Researcher: The target is an addiction module toxin of the HicA family: MSSVDYSRLRSLAARRLIRALLDEGFLFVRQRGSHRRYAHPDGRRVTVPFTRSGETFAAGTLKSIIELQAKWSGEDLQRMGLL

The starting binder is a nanobody: QLQLVESGGGLVQAGGSMRLSCAASGSVRYYAIGWHRQAPGKQRELVAAIGYRRASSDDSVKGRFTISRDNTKNTVYLQMNSLKVEDTAVYYCARTGGDLEPELYWGQGTQVTVSS

Backbone model:
């Protein structure tokens, strides 16, 4: 997998991550408690912890969302303006 | 308050084409919008989506369905080609709320019936 510099992403707020999901064709499915679920027509599903719009994520959580769930590469992140 | 009205459905022969429209009473430009379908006895499924930057579709309709958006008309389209009987369903458009709003707004649906 491409090497992503997560030190540049540690301040990524939940609101920015959600916007990126919506821009890339994920749609809101439901929220249960502090977890929002988004689905993409190609079968990908992403769960985002969301309590406050400005919150950030533990590094492992962010890596899981980006690499395992959304399956985004460093090139994808640069194209989205997140890097 | 936001209203979504689907149109363009009807009866079509297998192999044919049809374009569905989703007219919104408000902006579609900065929102994610999807087309879902629900066949008799089945759960509603997301078949195509368009975000601000990218459009995408489900693998079962890949290459046959294309979603597009006209921001000046506040309208989203689903072009359906090479239709099959299994595409028969009620098609719904849905728009998300704003980025921070956990809401999904639905239209009333339009029936698409594909005959063999």
């Amino acid at each position: 997998m491409s090497s992503v510099d997560y030190s540049r992403l540690r301040s990524l707020a939940a609101r920015r991550l959600i916007r990126a999901l919506l821009d890339e064709g994920f749609l809101f499915v439901r929220q249960r408690g502090s977890h929002r679920r988004y689905a993409h027509p190609d079968g990908r599903r992403v769960t985002v912890p969301f309590t406050r719009s400005g919150e950030t994520f533990a590094a492992g959580t962010l890596k899981s969302i980006i690499e395992l769930q959304a399956k985004w590469s460093g090139e994808d992140l640069q194209r989205m303006g997140l890097l | 308050q936001l209203q979504l009205v689907e149109s363009g459905g009807g009866l079509v022969q297998a192999g044919g084409s049809m374009r569905l429209s989703c007219a919104a009473s408000g902006s579609v430009r900065y929102y994610a919008i999807g087309w879902h379908r629900q066949a008799p006895g089945k759960q509603r499924e997301l078949v195509a989506a368009i975000g601000y930057r990218r459009a995408s579709s489900d693998d079962s309709v890949k290459g046959r369905f294309t979603i597009s958006r006209d921001n000046t008309k506040n309208t989203v389209y689903l072009q359906m080609n090479s239709l099959k009987v299994e595409d028969t369903a009620v098609y719904y458009c849905a728009r998300t709320g704003g980025d921070l709003e956990p809401e999904l707004y639905w239209g009333q649906g339009t029936q698409v019936t594909v005959s063999s």

How does it sit?

Modeller: Structures and binding outcomes here are computed predictions, with nothing measured. Numbering runs sequentially along each chain. CDR1 rests on target Leu22, CDR2 lies along target Asp23 to Gly25, His40 and Pro41, and CDR3 reaches target Arg15, Arg19, Phe28 and Arg36.

Researcher: Take the binder with aspartate in place of Gly34, which grazes target Leu27, and tyrosine in place of Asp99, which forms a salt bridge with target Arg19. True or false: this mutant binds better.

Modeller: False, it is predicted to bind worse. No reliable pose emerges, and neither substitution can be blamed alone.

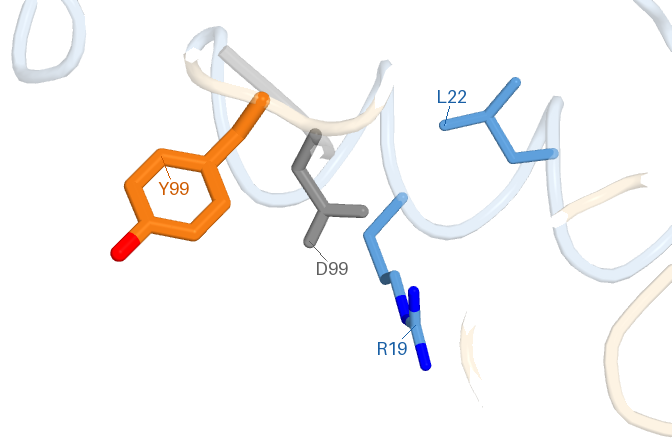
Tyrosine (orange) in place of binder Asp99 (gray), overlaid on the earlier pose, with target Arg19 and Leu22 (blue). In every panel, a dashed line is a polar contact in that particular model; only those that persist from model to model count as bonds in the text.

Researcher: Does alanine in place of binder Gly98, which has no steady target contact, damage binding?

Modeller: It doesn't; predicted binding is about the same. Alanine finds no lasting contact either. The start remains the working design.

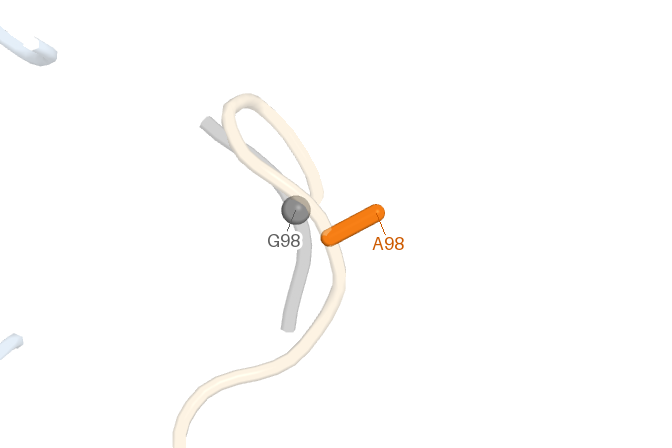
Alanine in place of binder Gly98, with no target residue nearby.

Researcher: Gain, loss or no change from tryptophan in place of binder Gly34, beside target Leu27?

Modeller: A predicted loss, with no dependable pose. There is probably too little room for so large a ring.

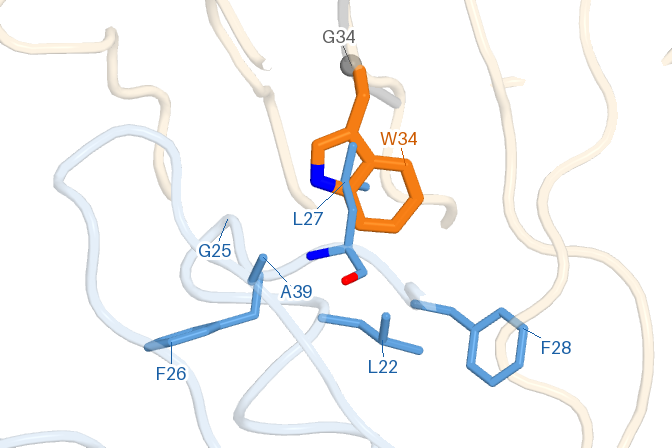
Tryptophan in place of binder Gly34, overlaid on the earlier pose near target Leu22, Leu27 and Phe28.

Researcher: Binder Ser56 hydrogen-bonds to target His40, and binder Pro102 lies against target Phe28, Gln31 and Arg36. With arginine and glutamate in their respective places, is binding kept, gained or lost?

Modeller: It is expected to weaken. The pose is uncertain, so contacts cannot say which substitution matters.

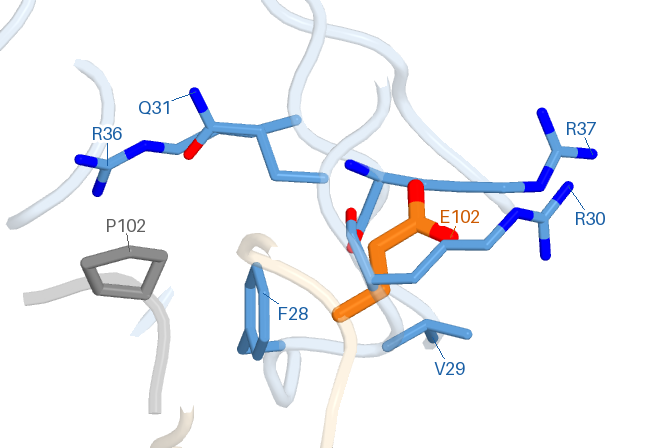
Glutamate in place of binder Pro102, overlaid on the earlier pose near target Phe28, Gln31 and Arg36.

Researcher: Binder Gly51 brushes target Leu22, Asp23 and Gly25. Which way does binding move with histidine in its place and leucine in place of Pro102?

Modeller: It stays roughly flat in the prediction, so neither is kept. The pose changes: histidine meets target Gly25 and Pro41 and hydrogen-bonds to His40, while leucine holds no steady contact. Gains and losses may cancel.

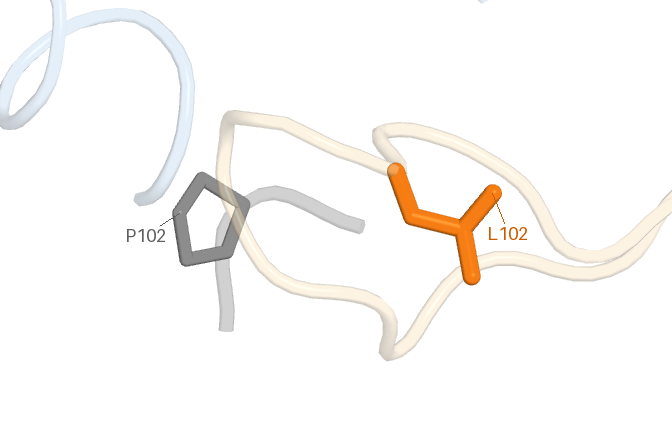
Leucine in place of binder Pro102, with the old binder overlaid on the new pose and no target residue nearby.

Researcher: Now the binder has lysine in place of Ser56 and leucine in place of Asp99, the partners of target His40 and Arg19. True or false: it outperforms the working design.

Modeller: False, it is predicted to underperform. It has no trustworthy pose, and the two effects cannot be separated.

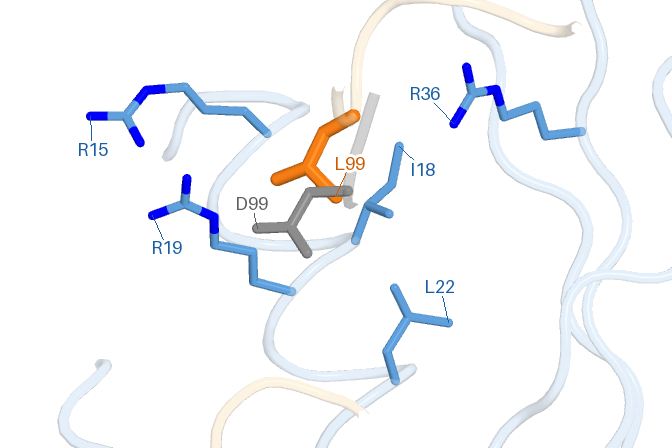
Leucine in place of binder Asp99, near target Arg15, Ile18 and Arg19.

Researcher: Binder Ile33 and Glu103 only skim target Leu27 and Phe28, respectively. Assess whether threonine in place of Ile33 with histidine in place of Glu103 damages binding.

Modeller: It doesn't; predicted binding improves, and this becomes the working design. Both new residues still only skim the same partners, so contacts don't explain the gain, and neither earns sole credit.

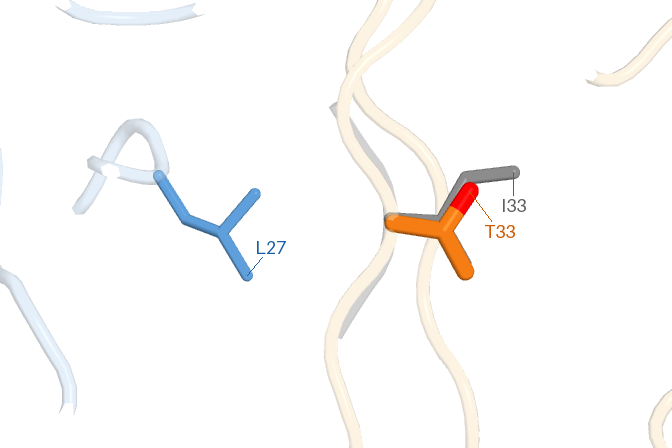
Threonine in place of binder Ile33, near target Leu27.

Researcher: Binder Ala49, in CDR2, nestles against target Gly25 and Pro41. Gain, loss or no change from isoleucine in its place?

Modeller: A predicted loss, and no clear pose forms. A branched side chain probably crowds a spot where alanine's methyl group fits.

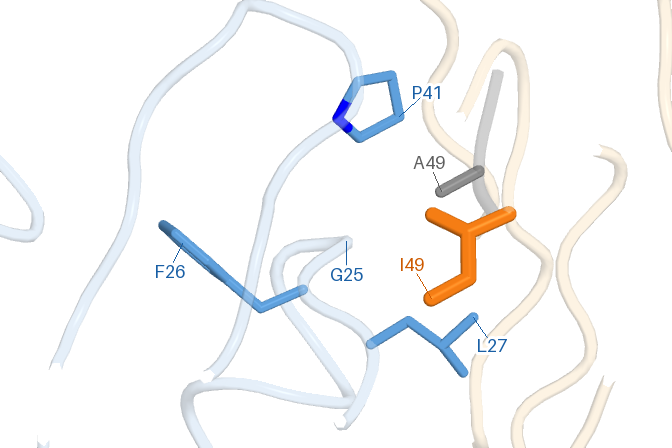
Isoleucine in place of binder Ala49, near target Gly25, Leu27 and Pro41.

Researcher: Binder Arg53, also in CDR2, leans on target Asp23 and hydrogen-bonds to the backbone of target Arg79. With asparagine in its place, should the mutant keep, gain or lose binding?

Modeller: It is expected to gain, and the substitution is carried forward. Asparagine makes no steady contact here, but binder Tyr30 gains a backbone hydrogen bond to target Arg19. Removing a positive charge near target Arg79 may help.

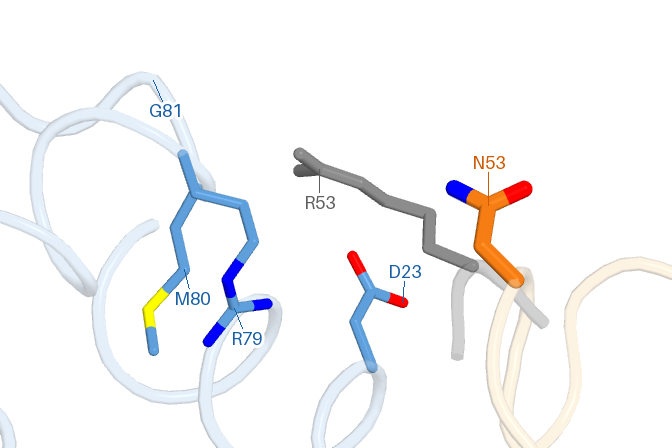
Asparagine in place of binder Arg53, near target Asp23, Arg79 and Met80.

Researcher: Binder Ala49 now touches target Gly25, Leu27 and Pro41, and binder Pro102 rests on target Phe28. Which direction does binding move with methionine in place of Ala49 and phenylalanine in place of Pro102?

Modeller: Sharply downward in the prediction, with no settled pose. Both add bulk, and this pair alone cannot apportion the harm.

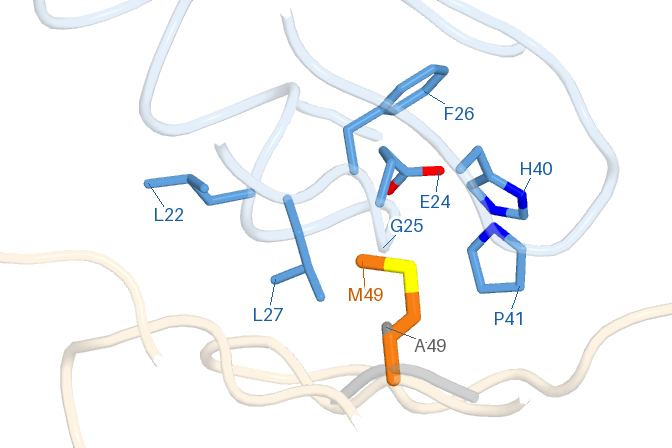
Methionine in place of binder Ala49, overlaid on the earlier pose near target Gly25, Leu27 and Pro41.

Researcher: True or false: methionine in place of Ala49, by itself, outperforms the working design.

Modeller: False, predicted binding is far worse, again without a reliable pose. Methionine alone suffices for a large loss, which, alongside the isoleucine result, suggests a tight space.

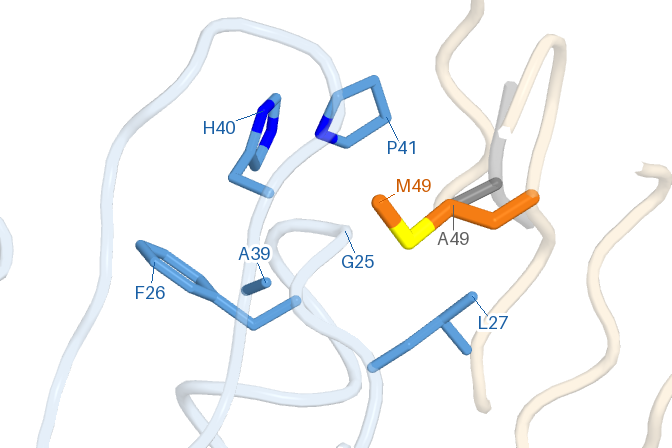
Methionine in place of binder Ala49, near target Gly25, Leu27, His40 and Pro41.

Researcher: Does tyrosine in place of binder Pro102, against target Phe28, damage binding?

Modeller: It does; modelled binding suffers. Tyrosine lies against target Gln31 instead. Binder Glu101 gains a backbone hydrogen bond to target Arg36, but binder Tyr30 loses its bond to target Arg19. Proline may suit this loop's shape, although the earlier leucine-containing mutant ties in a different pose.

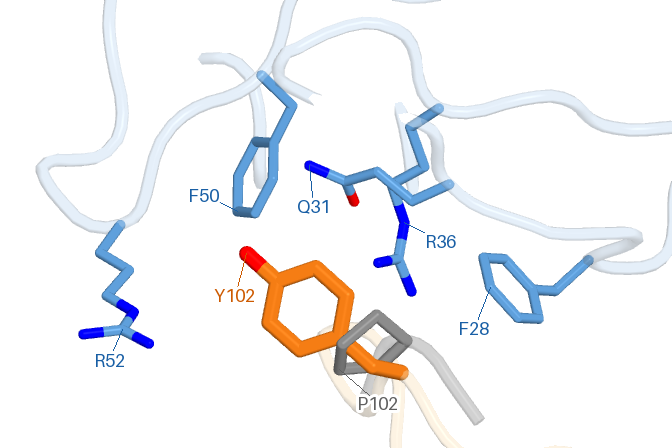
Tyrosine in place of binder Pro102, near target Phe28, Gln31 and Arg36.

Researcher: Binder Asp99, in CDR3, touches target Leu22 and holds its salt bridge to target Arg19. Gain, loss or no change from valine in its place?

Modeller: A large predicted gain, giving a new working design. Valine gives up the salt bridge but fits against Arg15, Ile18 and Arg19 on a target helix, and its backbone hydrogen-bonds to target Arg36. Packing also shifts elsewhere. A compact hydrophobic group probably suits Ile18 and the arginines' carbon stems. The larger tyrosine and leucine appear here only alongside other substitutions, so their own effects are unknown.

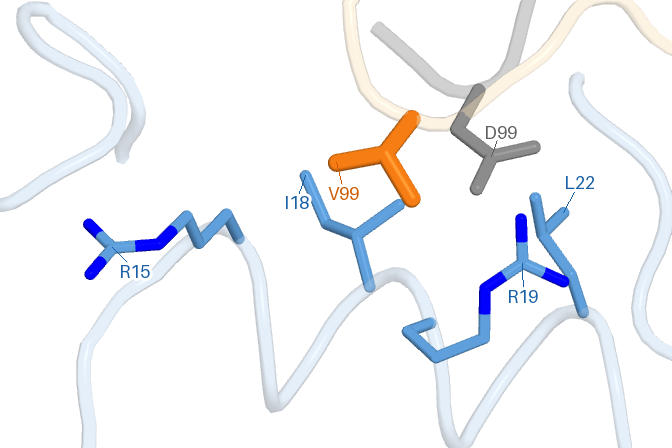
Valine in place of binder Asp99, near target Arg15, Ile18, Arg19 and Leu22.

Researcher: Binder Gly51 still brushes target Leu22, Asp23 and Gly25, while binder Leu100 now just grazes target Arg36, Phe50 and Ser53. With tyrosine in place of Gly51 and glutamate in place of Leu100, is binding kept, gained or lost?

Modeller: It is expected to fall a long way. Tyrosine meets target Leu22, and glutamate forms a salt bridge with target Arg15 and a hydrogen bond to Ser53. Yet binder Ala32 comes off Leu22, and binder Tyr30 and Tyr52 lose backbone hydrogen bonds to target Arg19 and Asp23. The new contacts may come at the cost of more valuable ones.

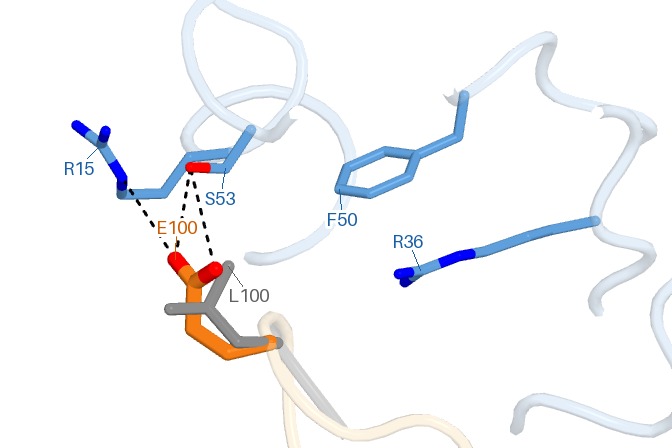
Glutamate in place of binder Leu100, near target Arg15, Arg36, Phe50 and Ser53.

Researcher: Binder Ala32, in CDR1, sits on target Leu22, Gly25 and Leu27. Which way does binding move with aspartate in its place?

Modeller: Steeply downward, as computed, and the pose is unresolved. Burying a charge against two leucines is probably costly.

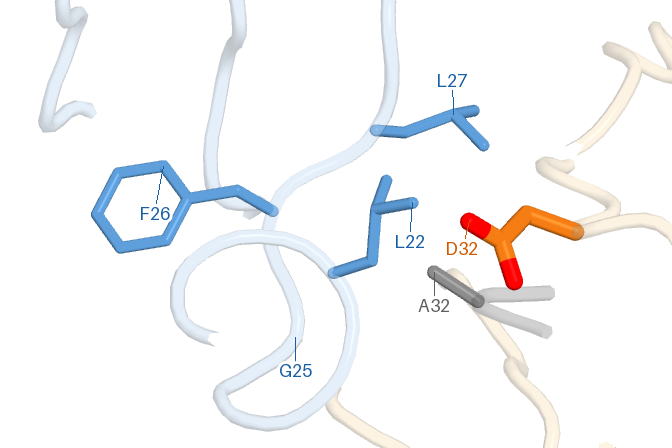
Aspartate in place of binder Ala32, near target Leu22, Gly25 and Leu27.

Researcher: Binder Asn53 now rests on target Asp23, pairs backbones with it, and hydrogen-bonds to target Glu24. Binder His103 skims target Phe28. True or false: lysine in place of Asn53 with valine in place of His103 binds better.

Modeller: False, it is predicted to bind far worse. Lysine keeps the Asp23 contacts but lacks the Glu24 bond, valine still skims Phe28, and binder Tyr30 loses its bond to target Arg19. Restoring positive charge near target Arg79 may hurt, though neither substitution is isolated.

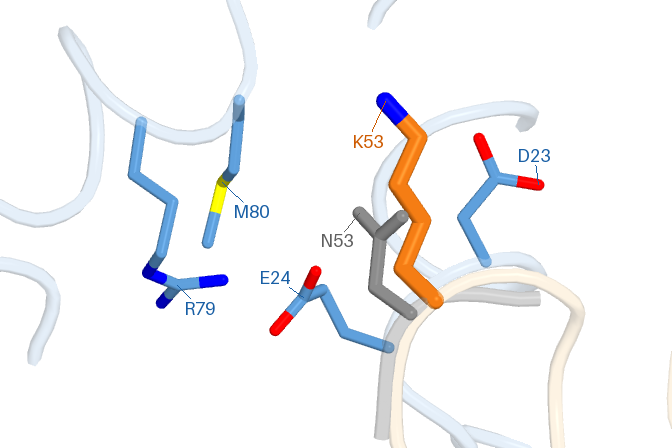
Lysine in place of binder Asn53, near target Asp23, Glu24 and Arg79.

Researcher: Assess whether aspartate in place of binder Ser57, which lightly touches target Pro41, damages binding.

Modeller: It does; predicted binding suffers badly. Aspartate finds no lasting partner, binder Arg54 loses its backbone bond with target Asp23, and binder Ser56 loses its bond to target His40. The substitution may unsettle this stretch of CDR2.

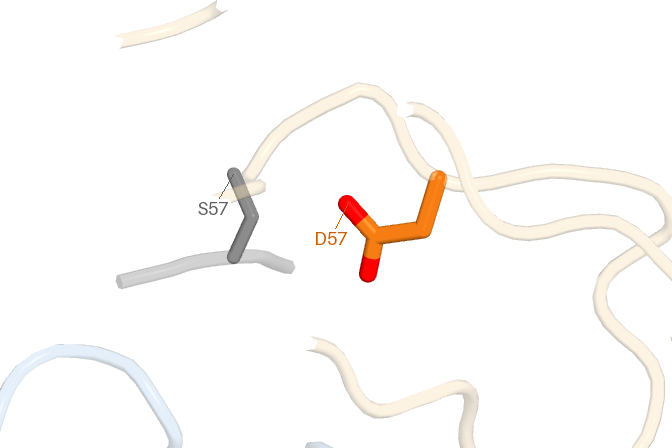
Aspartate in place of binder Ser57, with the old binder overlaid on the new pose and no target residue nearby.

Researcher: Which design ranks highest overall?

Modeller: The one with threonine in place of Ile33, asparagine in place of Arg53, valine in place of Asp99 and histidine in place of Glu103. It is predicted to bind far better than the start, with a confidently modelled interface: QLQLVESGGGLVQAGGSMRLSCAASGSVRYYATGWHRQAPGKQRELVAAIGYNRASSDDSVKGRFTISRDNTKNTVYLQMNSLKVEDTAVYYCARTGGVLEPHLYWGQGTQVTVSS

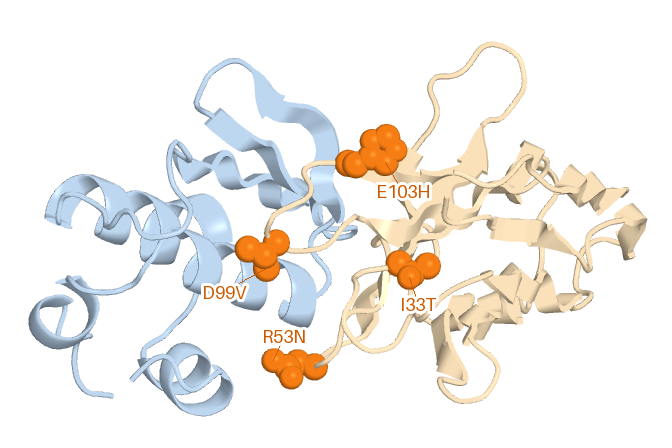
The final complex, with the target pale blue, the binder pale orange and the side chains that differ from the start as orange spheres.

Researcher: What does this target want from a binder?

Modeller: The predictions favor a compact hydrophobic residue at binder position 99, against target Arg15, Ile18 and Arg19, and proline at 102, against target Phe28 and Arg36. They favor small residues at binder positions 32, 34 and 49, facing the target patch of Leu22, Gly25, Leu27 and Pro41.

In CDR2, they favor the backbone of binder residues 52 to 54 bonding to target Asp23, neutral Asn53 and positive Arg54 engaging target Glu24, and binder Ser56 bonding to target His40. They weigh against bulk at binder positions 34 and 49, aspartate at 32 or 57, and probably positive charge at 53.